The target was the UPF0146 protein Ferp_0825 from Archaeoglobaceae: MTKFKALGEYIANNYSGKIVEVGVGSYYEVAEYLKRRGFEVVTIDISPRREETIKDDVLNPRVEIYEGASLIYAIRPPYEIQESIIKLAEKIGCDAIIVPLKSEVVEGGKLTTYRGVSFYVFRR

The starting design was a 63-residue minibinder: MTLEEELKALIEELKNYADDPGEVEGKILRLEFARDTKDPKKRERYYKKVIKNLKAYIKKAKQ

In silico complex, binder last:
């Protein structure tokens, strides 16, 4: 399924350096795409499914994991996780991207549509 | 009826309107997130927010 391929392309075209995905779950296709494009990619989950994924709870984050990131993004995070990601990105001084469910609106972000995928961008 | 039971019923109803199985899966994850929240006040707030959002979405989809 290529549903979020456009997100990876958008990130690769607009960001550089360290990228962090929060709540990766079992869906690594975007992170793997970015790694193939040469990005330093860190994946985060409360219940990691791969050895390289760092266990962290963004409701009470270990901030050092995220330092130096140019972007923190999440695909379909729960609302409370969305708020925590936005606050964390503000603290780090980087952008945030939230891809919500179709039924959800993410307040305060700029709605962006790229090649059929819609997501909210929070700029620092 | 508990908030969890109400949310489960709404998720079941969502299957009739969702054009993407990821939407239903996403709401199941929100239910699980709320259920696993240990603070009862936060858990209740999380349930109520998801329920309110889903009711509004389904109401609009029926129009």
């Amino acid at each position: 399924m290529t549903k979020f391929k456009a997100l990876g392309e958008y990130i690769a075209n607009n960001y550089s350096g360290k990228i962090v995905e929060v709540g990766v779950g079992s869906y690594y296709e975007v992170a793997e795409y970015l790694k193939r494009r040469g990005f330093e990619v860190v994946t985060i989950d409360i219940s990691p499914r791969r050895e390289e994924t760092i266990k962290d709870d963004v409701l009470n984050p270990r901030v050092e994991i995220y330092e130096g990131a140019s972007l923190i993004y999440a695909i379909r995070p729960p609302y409370e996780i969305q708020e925590s990601i936005i606050k964390l990105a503000e603290k780090i001084g980087c952008d945030a991207i939230i891809v919500p469910l179709k039924s959800e609106v993410v307040e305060g972000g700029k709605l962006t549509t790229y090649r059929g995928v819609s997501f909210y961008v929070f700029r620092r | 009826m508990t908030l969890e039971e109400e949310l489960k019923a709404l998720i079941e109803e969502l299957k009739n309107y969702a054009d993407d199985p990821g939407e239903v899966e996403g709401k199941i994850l929100r239910l699980e997130f709320a259920r696993d929240t240990k603070d009862p006040k936060k858990r209740e707030r999380y349930y109520k927010k998801v329920i309110k959002n889903l009711k509004a979405y389904i109401k609009k989809a029926k129009q």

The site combined two loop segments of the target, R76 to P78 and L101 to V105, with the helical stretch from Y79 to E83 and with K3 near the N-terminus. It offered both charged and nonpolar side chains. The binder faced it with helices 2 and 3 and the loop before helix 2. Below, residues belong to the binder unless marked as the target's. All structures and binding outcomes were predictions, with no affinity measurements behind them.

## Variant 1: Y46N+K49A

In helix 3, Y46 rested against target E80, and K49 against target Y79. Given Y46N+K49A, the model expected diminished binding, and the starting design was retained. The variant could not be placed reliably on the target. Shortening both side chains probably removed useful packing, though their separate effects were unknown.

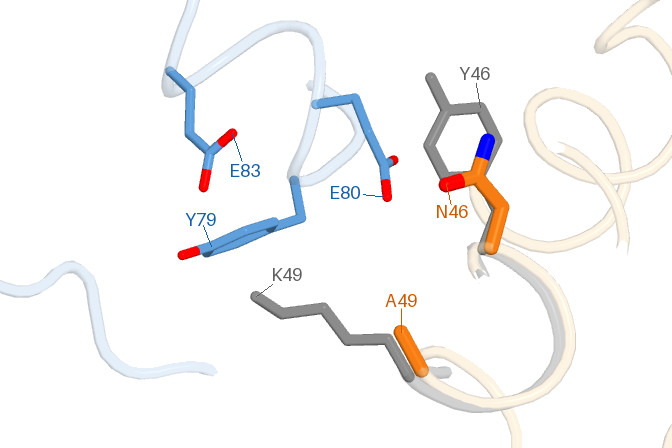
Y46N+K49A overlaid on the earlier pose near target Y79, E80 and E83, with old side chains gray, new ones orange and target residues blue. These views use one predicted model apiece and draw its polar contacts as dashes; the text follows the consensus of the predictions, so the two can differ.

## Variant 2: V50M+N53H

Also in helix 3, V50 had no stable contact, and N53 only grazed target S103. V50M+N53H produced a binder predicted to be tighter than the starting design, and both mutations were carried forward. M50 packed against target Y79, while H53 hydrogen-bonded to that tyrosine and lay against target Y79, E104 and V105. Elsewhere, K42 and R45 gained salt bridges to target E80 and E83, respectively. Together, the longer side chains seemed to reach surface that the originals had left uncovered.

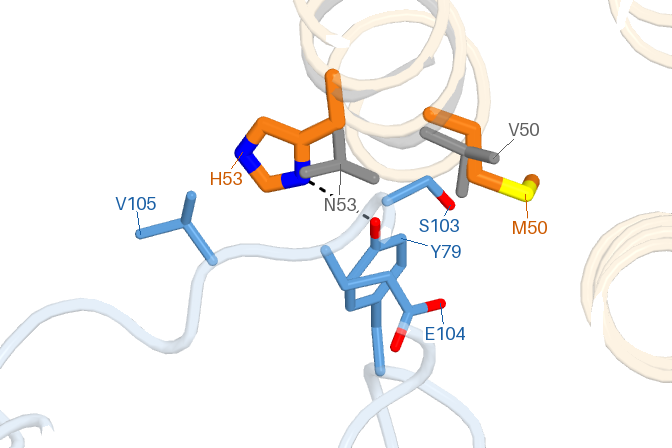
V50M+N53H near target Y79, S103, E104 and V105, with the old binder overlaid on the new pose.

## Variant 3: F33R+H53W

F33 in helix 2 sat against target P78 and I81, while H53 touched target Y79, E104 and V105. Applied to the best design so far, F33R+H53W strongly disfavored predicted binding and was dropped. No dependable model of the complex emerged. Arginine may have suited the nonpolar patch poorly, or tryptophan may have been too bulky for the histidine's place.

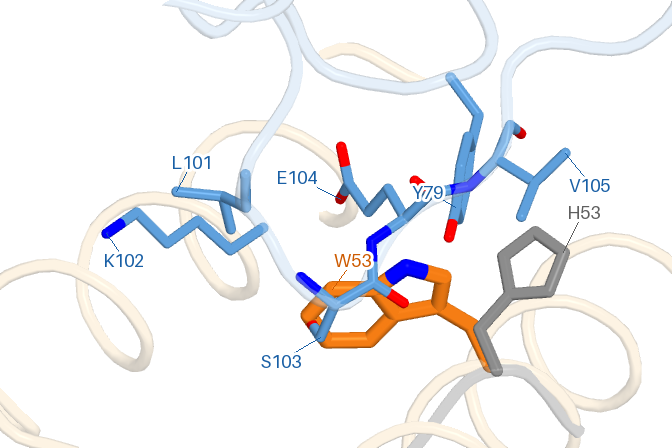
H53W overlaid on the earlier pose, beside target Y79 and L101 to V105.

## Variant 4: L14Y

L14 in helix 1 made no lasting contact with the target. Versus the best design so far, the L14Y variant was predicted to be the weaker binder and was set aside. Y14 reached target S103, but D20 lost its salt bridge to target R76, and R30 and Y57 lost packing against target E104 and K102, respectively. The new contact apparently did not repay these losses.

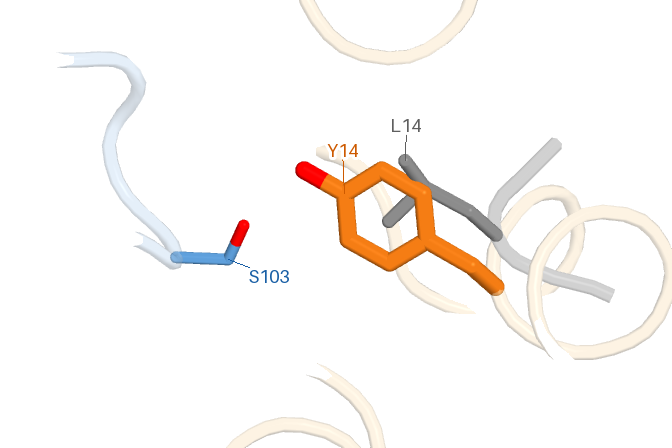
L14Y beside target S103.

## Variant 5: Y57D

Y57 in helix 3 lay against target K102 and S103. Our calculations indicated that Y57D greatly disfavored complex formation, so tyrosine stayed. The binding geometry became uncertain. An aspartate near a lysine can look attractive, but the broad ring probably supplied packing that a short, charged side chain could not replace.

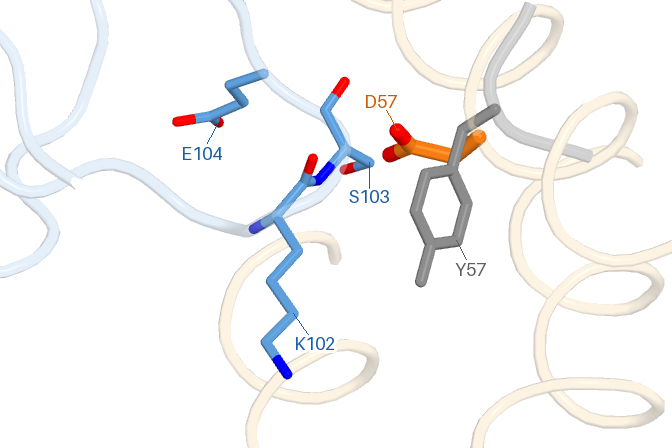
Y57D overlaid on the earlier pose, near target K102, S103 and E104.

## Variant 6: L14Y+K27V

L14 lacked a stable contact, whereas K27 in helix 2 packed against target L101 and E104 and formed a salt bridge with the latter. Given L14Y+K27V, the model expected greatly improved binding, and this became the best design so far. Y14 again met target S103, while V27 only brushed target L101 and S103.

Comparison with variant 4 pointed to K27V as the source of the gain, at least with Y14 present. The contacts did not explain it. Perhaps lysine had crowded the interface or competed with R30 for target E104.

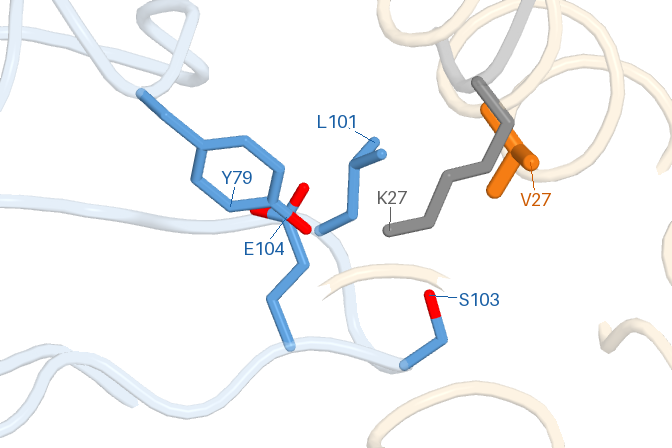
K27V among target Y79, L101, S103 and E104.

## Variant 7: A34I

A34 in helix 2 had no consistent partner on the target. With A34I, the resulting binder was modelled as tighter than the best design so far, and the mutation was kept. Both I34 and R30 now packed against target Y79. The larger nonpolar side chain likely filled space beside the ring that alanine could not reach.

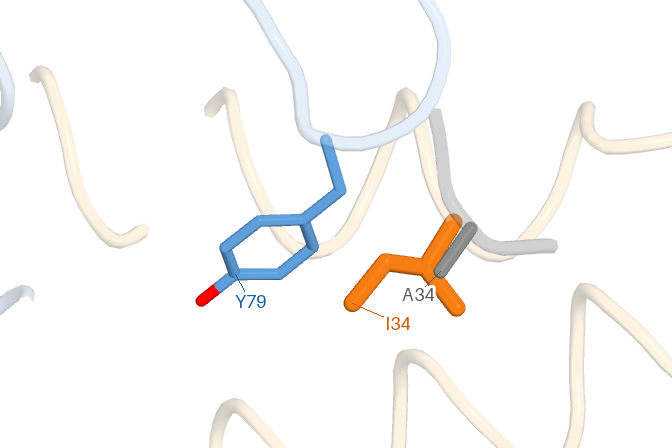
A34I beside target Y79.

## Variant 8: R30Y+K49Y

R30 in helix 2 hydrogen-bonded to the backbone of target R76 and P77, packed against target P78, Y79 and L101, and formed a salt bridge with target E104. K49 touched target Y79. Applied to variant 7, R30Y+K49Y heavily disfavored computed binding and was rejected. The model found no convincing placement. Tyrosine cannot reproduce arginine's charge and multiple hydrogen-bond donors, a plausible cause, although K49Y may have contributed.

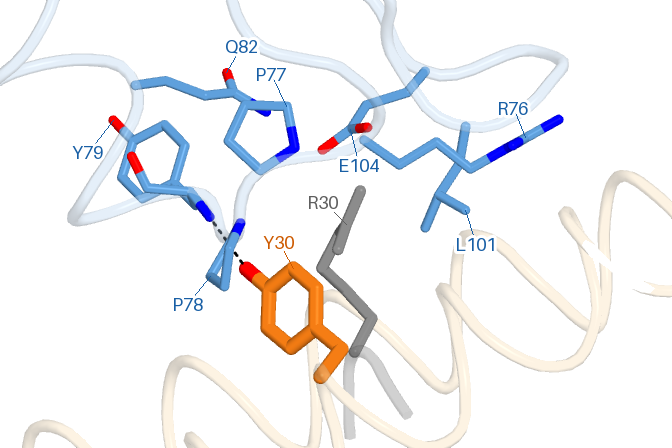
R30Y near target R76 to Y79, L101 and E104.

## Variant 9: R30Y+K49H

Here the same replacement of R30, which spanned both target loops, was paired with histidine in place of K49, beside target Y79. Versus the best design so far, R30Y+K49H was predicted to be much the weaker binder and was discarded. Its position on the target was again unresolved. The shared R30Y was the natural suspect, but both variants also removed K49.

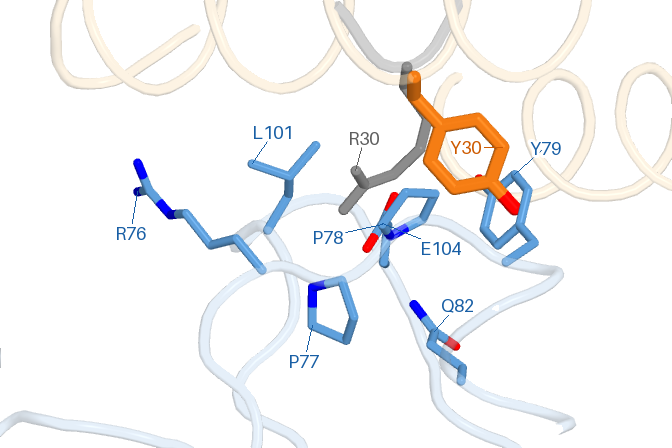
R30Y overlaid on the earlier pose, near target R76 to Y79, L101 and E104.

## Variant 10: V27R+R30M

V27 lightly touched target L101 and S103, while R30 held the target's backbone and paired with target E104. Our calculations indicated that V27R+R30M disfavored complex formation, and neither mutation was kept. M30 preserved the packing against target P78, Y79 and L101. R27 took over the salt bridge and hydrogen-bonded to the backbone of target K102. However, the backbone bonds to target R76 and P77 were gone. That loss, or the return of a long cation at position 27, could have explained the result.

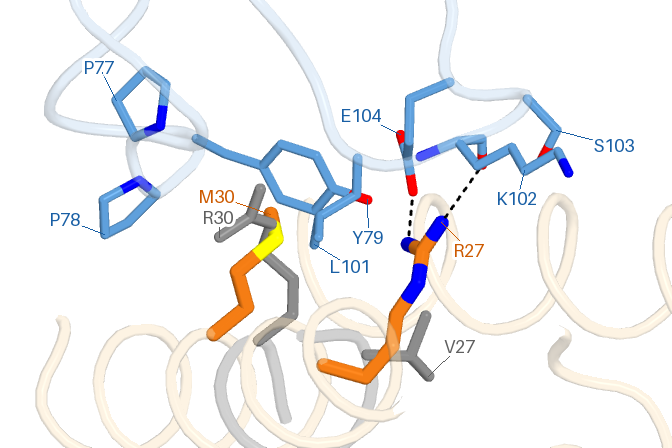
V27R+R30M near target P77 to Y79 and L101 to E104.

## Variant 11: M50Y

M50 rested against target Y79. Given M50Y, the model expected diminished binding, so methionine remained. Y50 touched target Y79, S103 and E104 and hydrogen-bonded to the serine. Yet D19 lost its salt bridge and packing with target K102, and R30 lost contact with target Y79. The rigid ring may have shifted the binder, gaining local contacts at the expense of others.

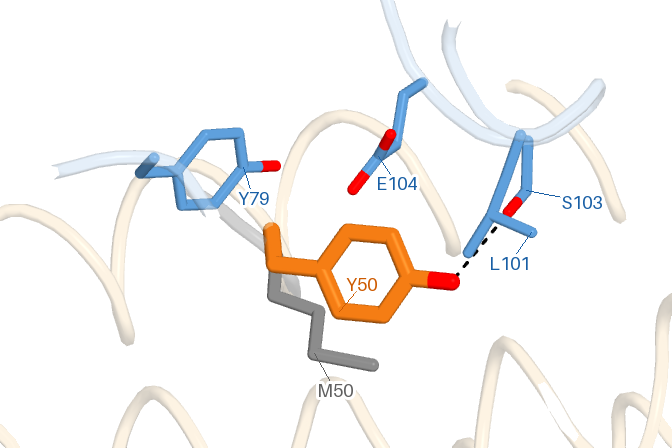
M50Y among target Y79, L101, S103 and E104.

## Variant 12: V27I+R45I

V27 skimmed target L101 and S103, and R45 in helix 3 formed a salt bridge with target E83. V27I+R45I yielded a binder predicted to be looser than the best design so far and was not adopted. I27 packed against target L101, but I45 found no stable partner. Losing the charge pair was a likely cost, though extra bulk at position 27 could also have mattered.

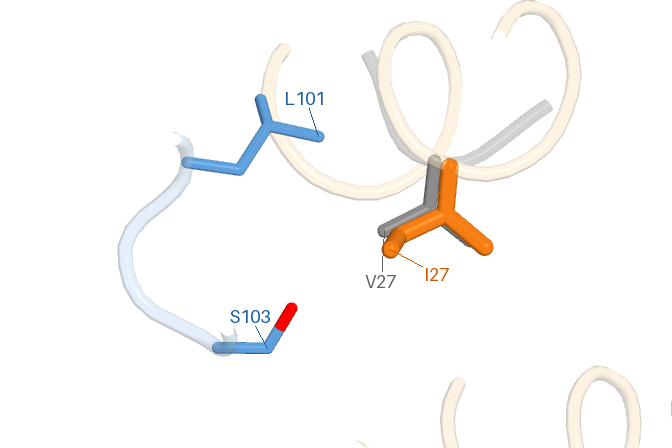
V27I beside target L101 and S103.

## Variant 13: V27L+H53N

V27 made only glancing contact with target L101 and S103, while H53 lay against target E104 and V105. Applied to the best design so far, V27L+H53N disfavored modelled binding and was dropped. L27 packed against target L101, but N53 reached only target E104. Packing also lapsed between D19 and target K102, and between R30 and target Y79. Reduced coverage by asparagine or displacement by leucine might have been responsible.

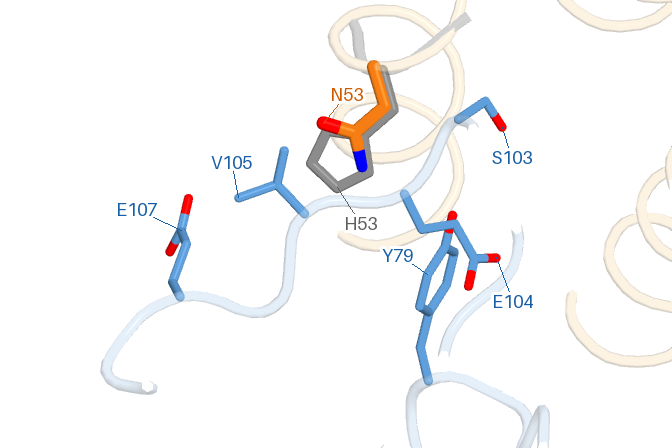
H53N near target Y79, S103, E104 and V105.

## Variant 14: M50E+Y57H

M50 covered target Y79, and Y57 leaned on target K102 and S103. Versus the best design so far, M50E+Y57H was expected to be a far weaker binder and was rejected. No trustworthy bound arrangement was obtained. Burying a glutamate against an aromatic ring was probably costly, and the smaller histidine may have covered the target loop less well.

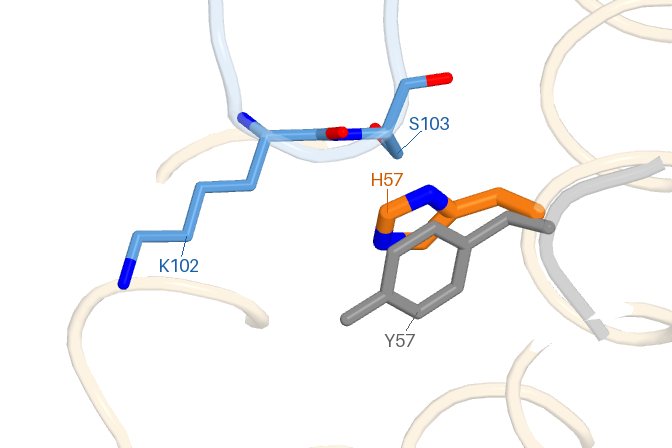
Y57H overlaid on the earlier pose, beside target K102 and S103.

## Variant 15: Y46K+M50R

By this stage, Y46 packed against target Y79, E80 and E83 and hydrogen-bonded to the last, while M50 also touched target Y79. Our calculations indicated that Y46K+M50R strongly disfavored complex formation, and it was discarded. The complex could not be modelled with confidence. Despite the nearby target glutamates, added positive charge apparently could not replace the packing around target Y79.

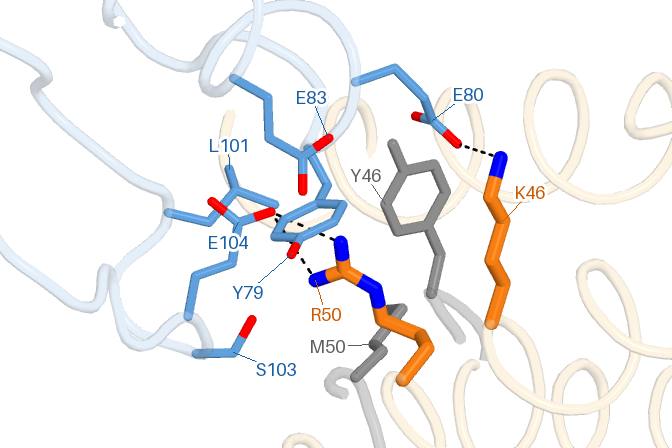
Y46K+M50R near target Y79, E80, E83 and E104.

## Variant 16: G26A+V27L

In helix 2, G26 and V27 both grazed target L101, and V27 also grazed target S103. Given G26A+V27L, the model expected sharply diminished binding, so neither was retained. A26, L27 and E23 all packed against target L101, while D19 lost packing with target K102. These contacts did not account for so large a drop. Possibly the added bulk kept the helix from settling close to the target.

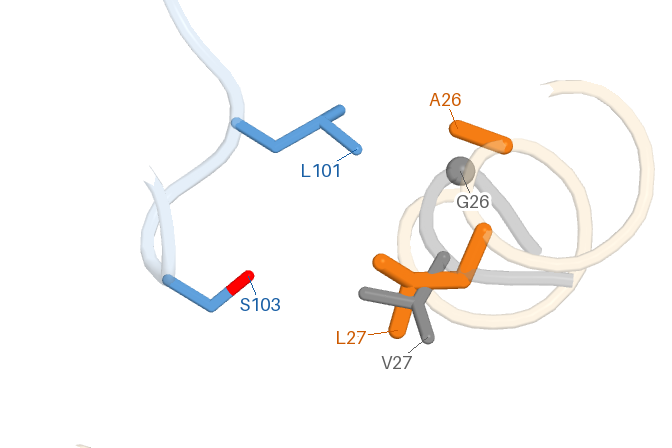
G26A+V27L beside target L101 and S103.

## Variant 17: K60R

K60, near the end of helix 3, had no persistent target contact. With K60R, the binder was predicted to be about as tight as the best design so far, which stayed unchanged. R60 also lacked a stable partner, so exchanging one positive side chain for another probably mattered little.

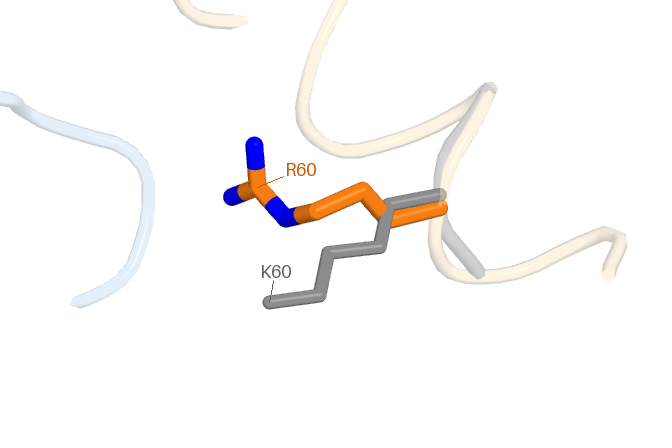
K60R, with no target residue close enough to be drawn.

## The final design and the target's preferences

The best design overall was variant 7, which carried L14Y+K27V+A34I+V50M+N53H. It had a confidently modelled interface and was predicted to bind far better than the starting design.

Its sequence was: MTLEEELKALIEEYKNYADDPGEVEGVILRLEFIRDTKDPKKRERYYKKMIKHLKAYIKKAKQ

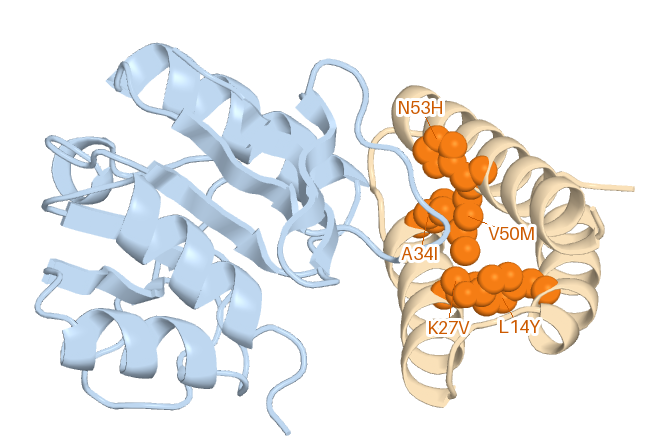
The final complex, with the target pale blue, the binder pale orange and the side chains that differ from the start as orange spheres.

The predictions favored nonpolar packing around target Y79, supplied by I34, Y46, M50 and the long side chain of K49, with F33 against target P78. They also favored arginine at position 30, which combined packing, backbone hydrogen bonds and a salt bridge to target E104, although it was never changed alone. The rings of H53 and Y57 covered target K102 to V105. Complementary charges lined the edges: D19, D20 and E23 faced the basic target residues K102, K3 and R76, while K42 and R45 met target E80 and E83.

Beside target L101, the predictions favored small residues, glycine at position 26 and valine at 27. They disfavored tyrosine at 50, aspartate at 57, and variants that put charges at 33, 46 or 50, though that last evidence came from paired mutations. Extra bulk was best avoided where it bought a new contact at the cost of those already in place.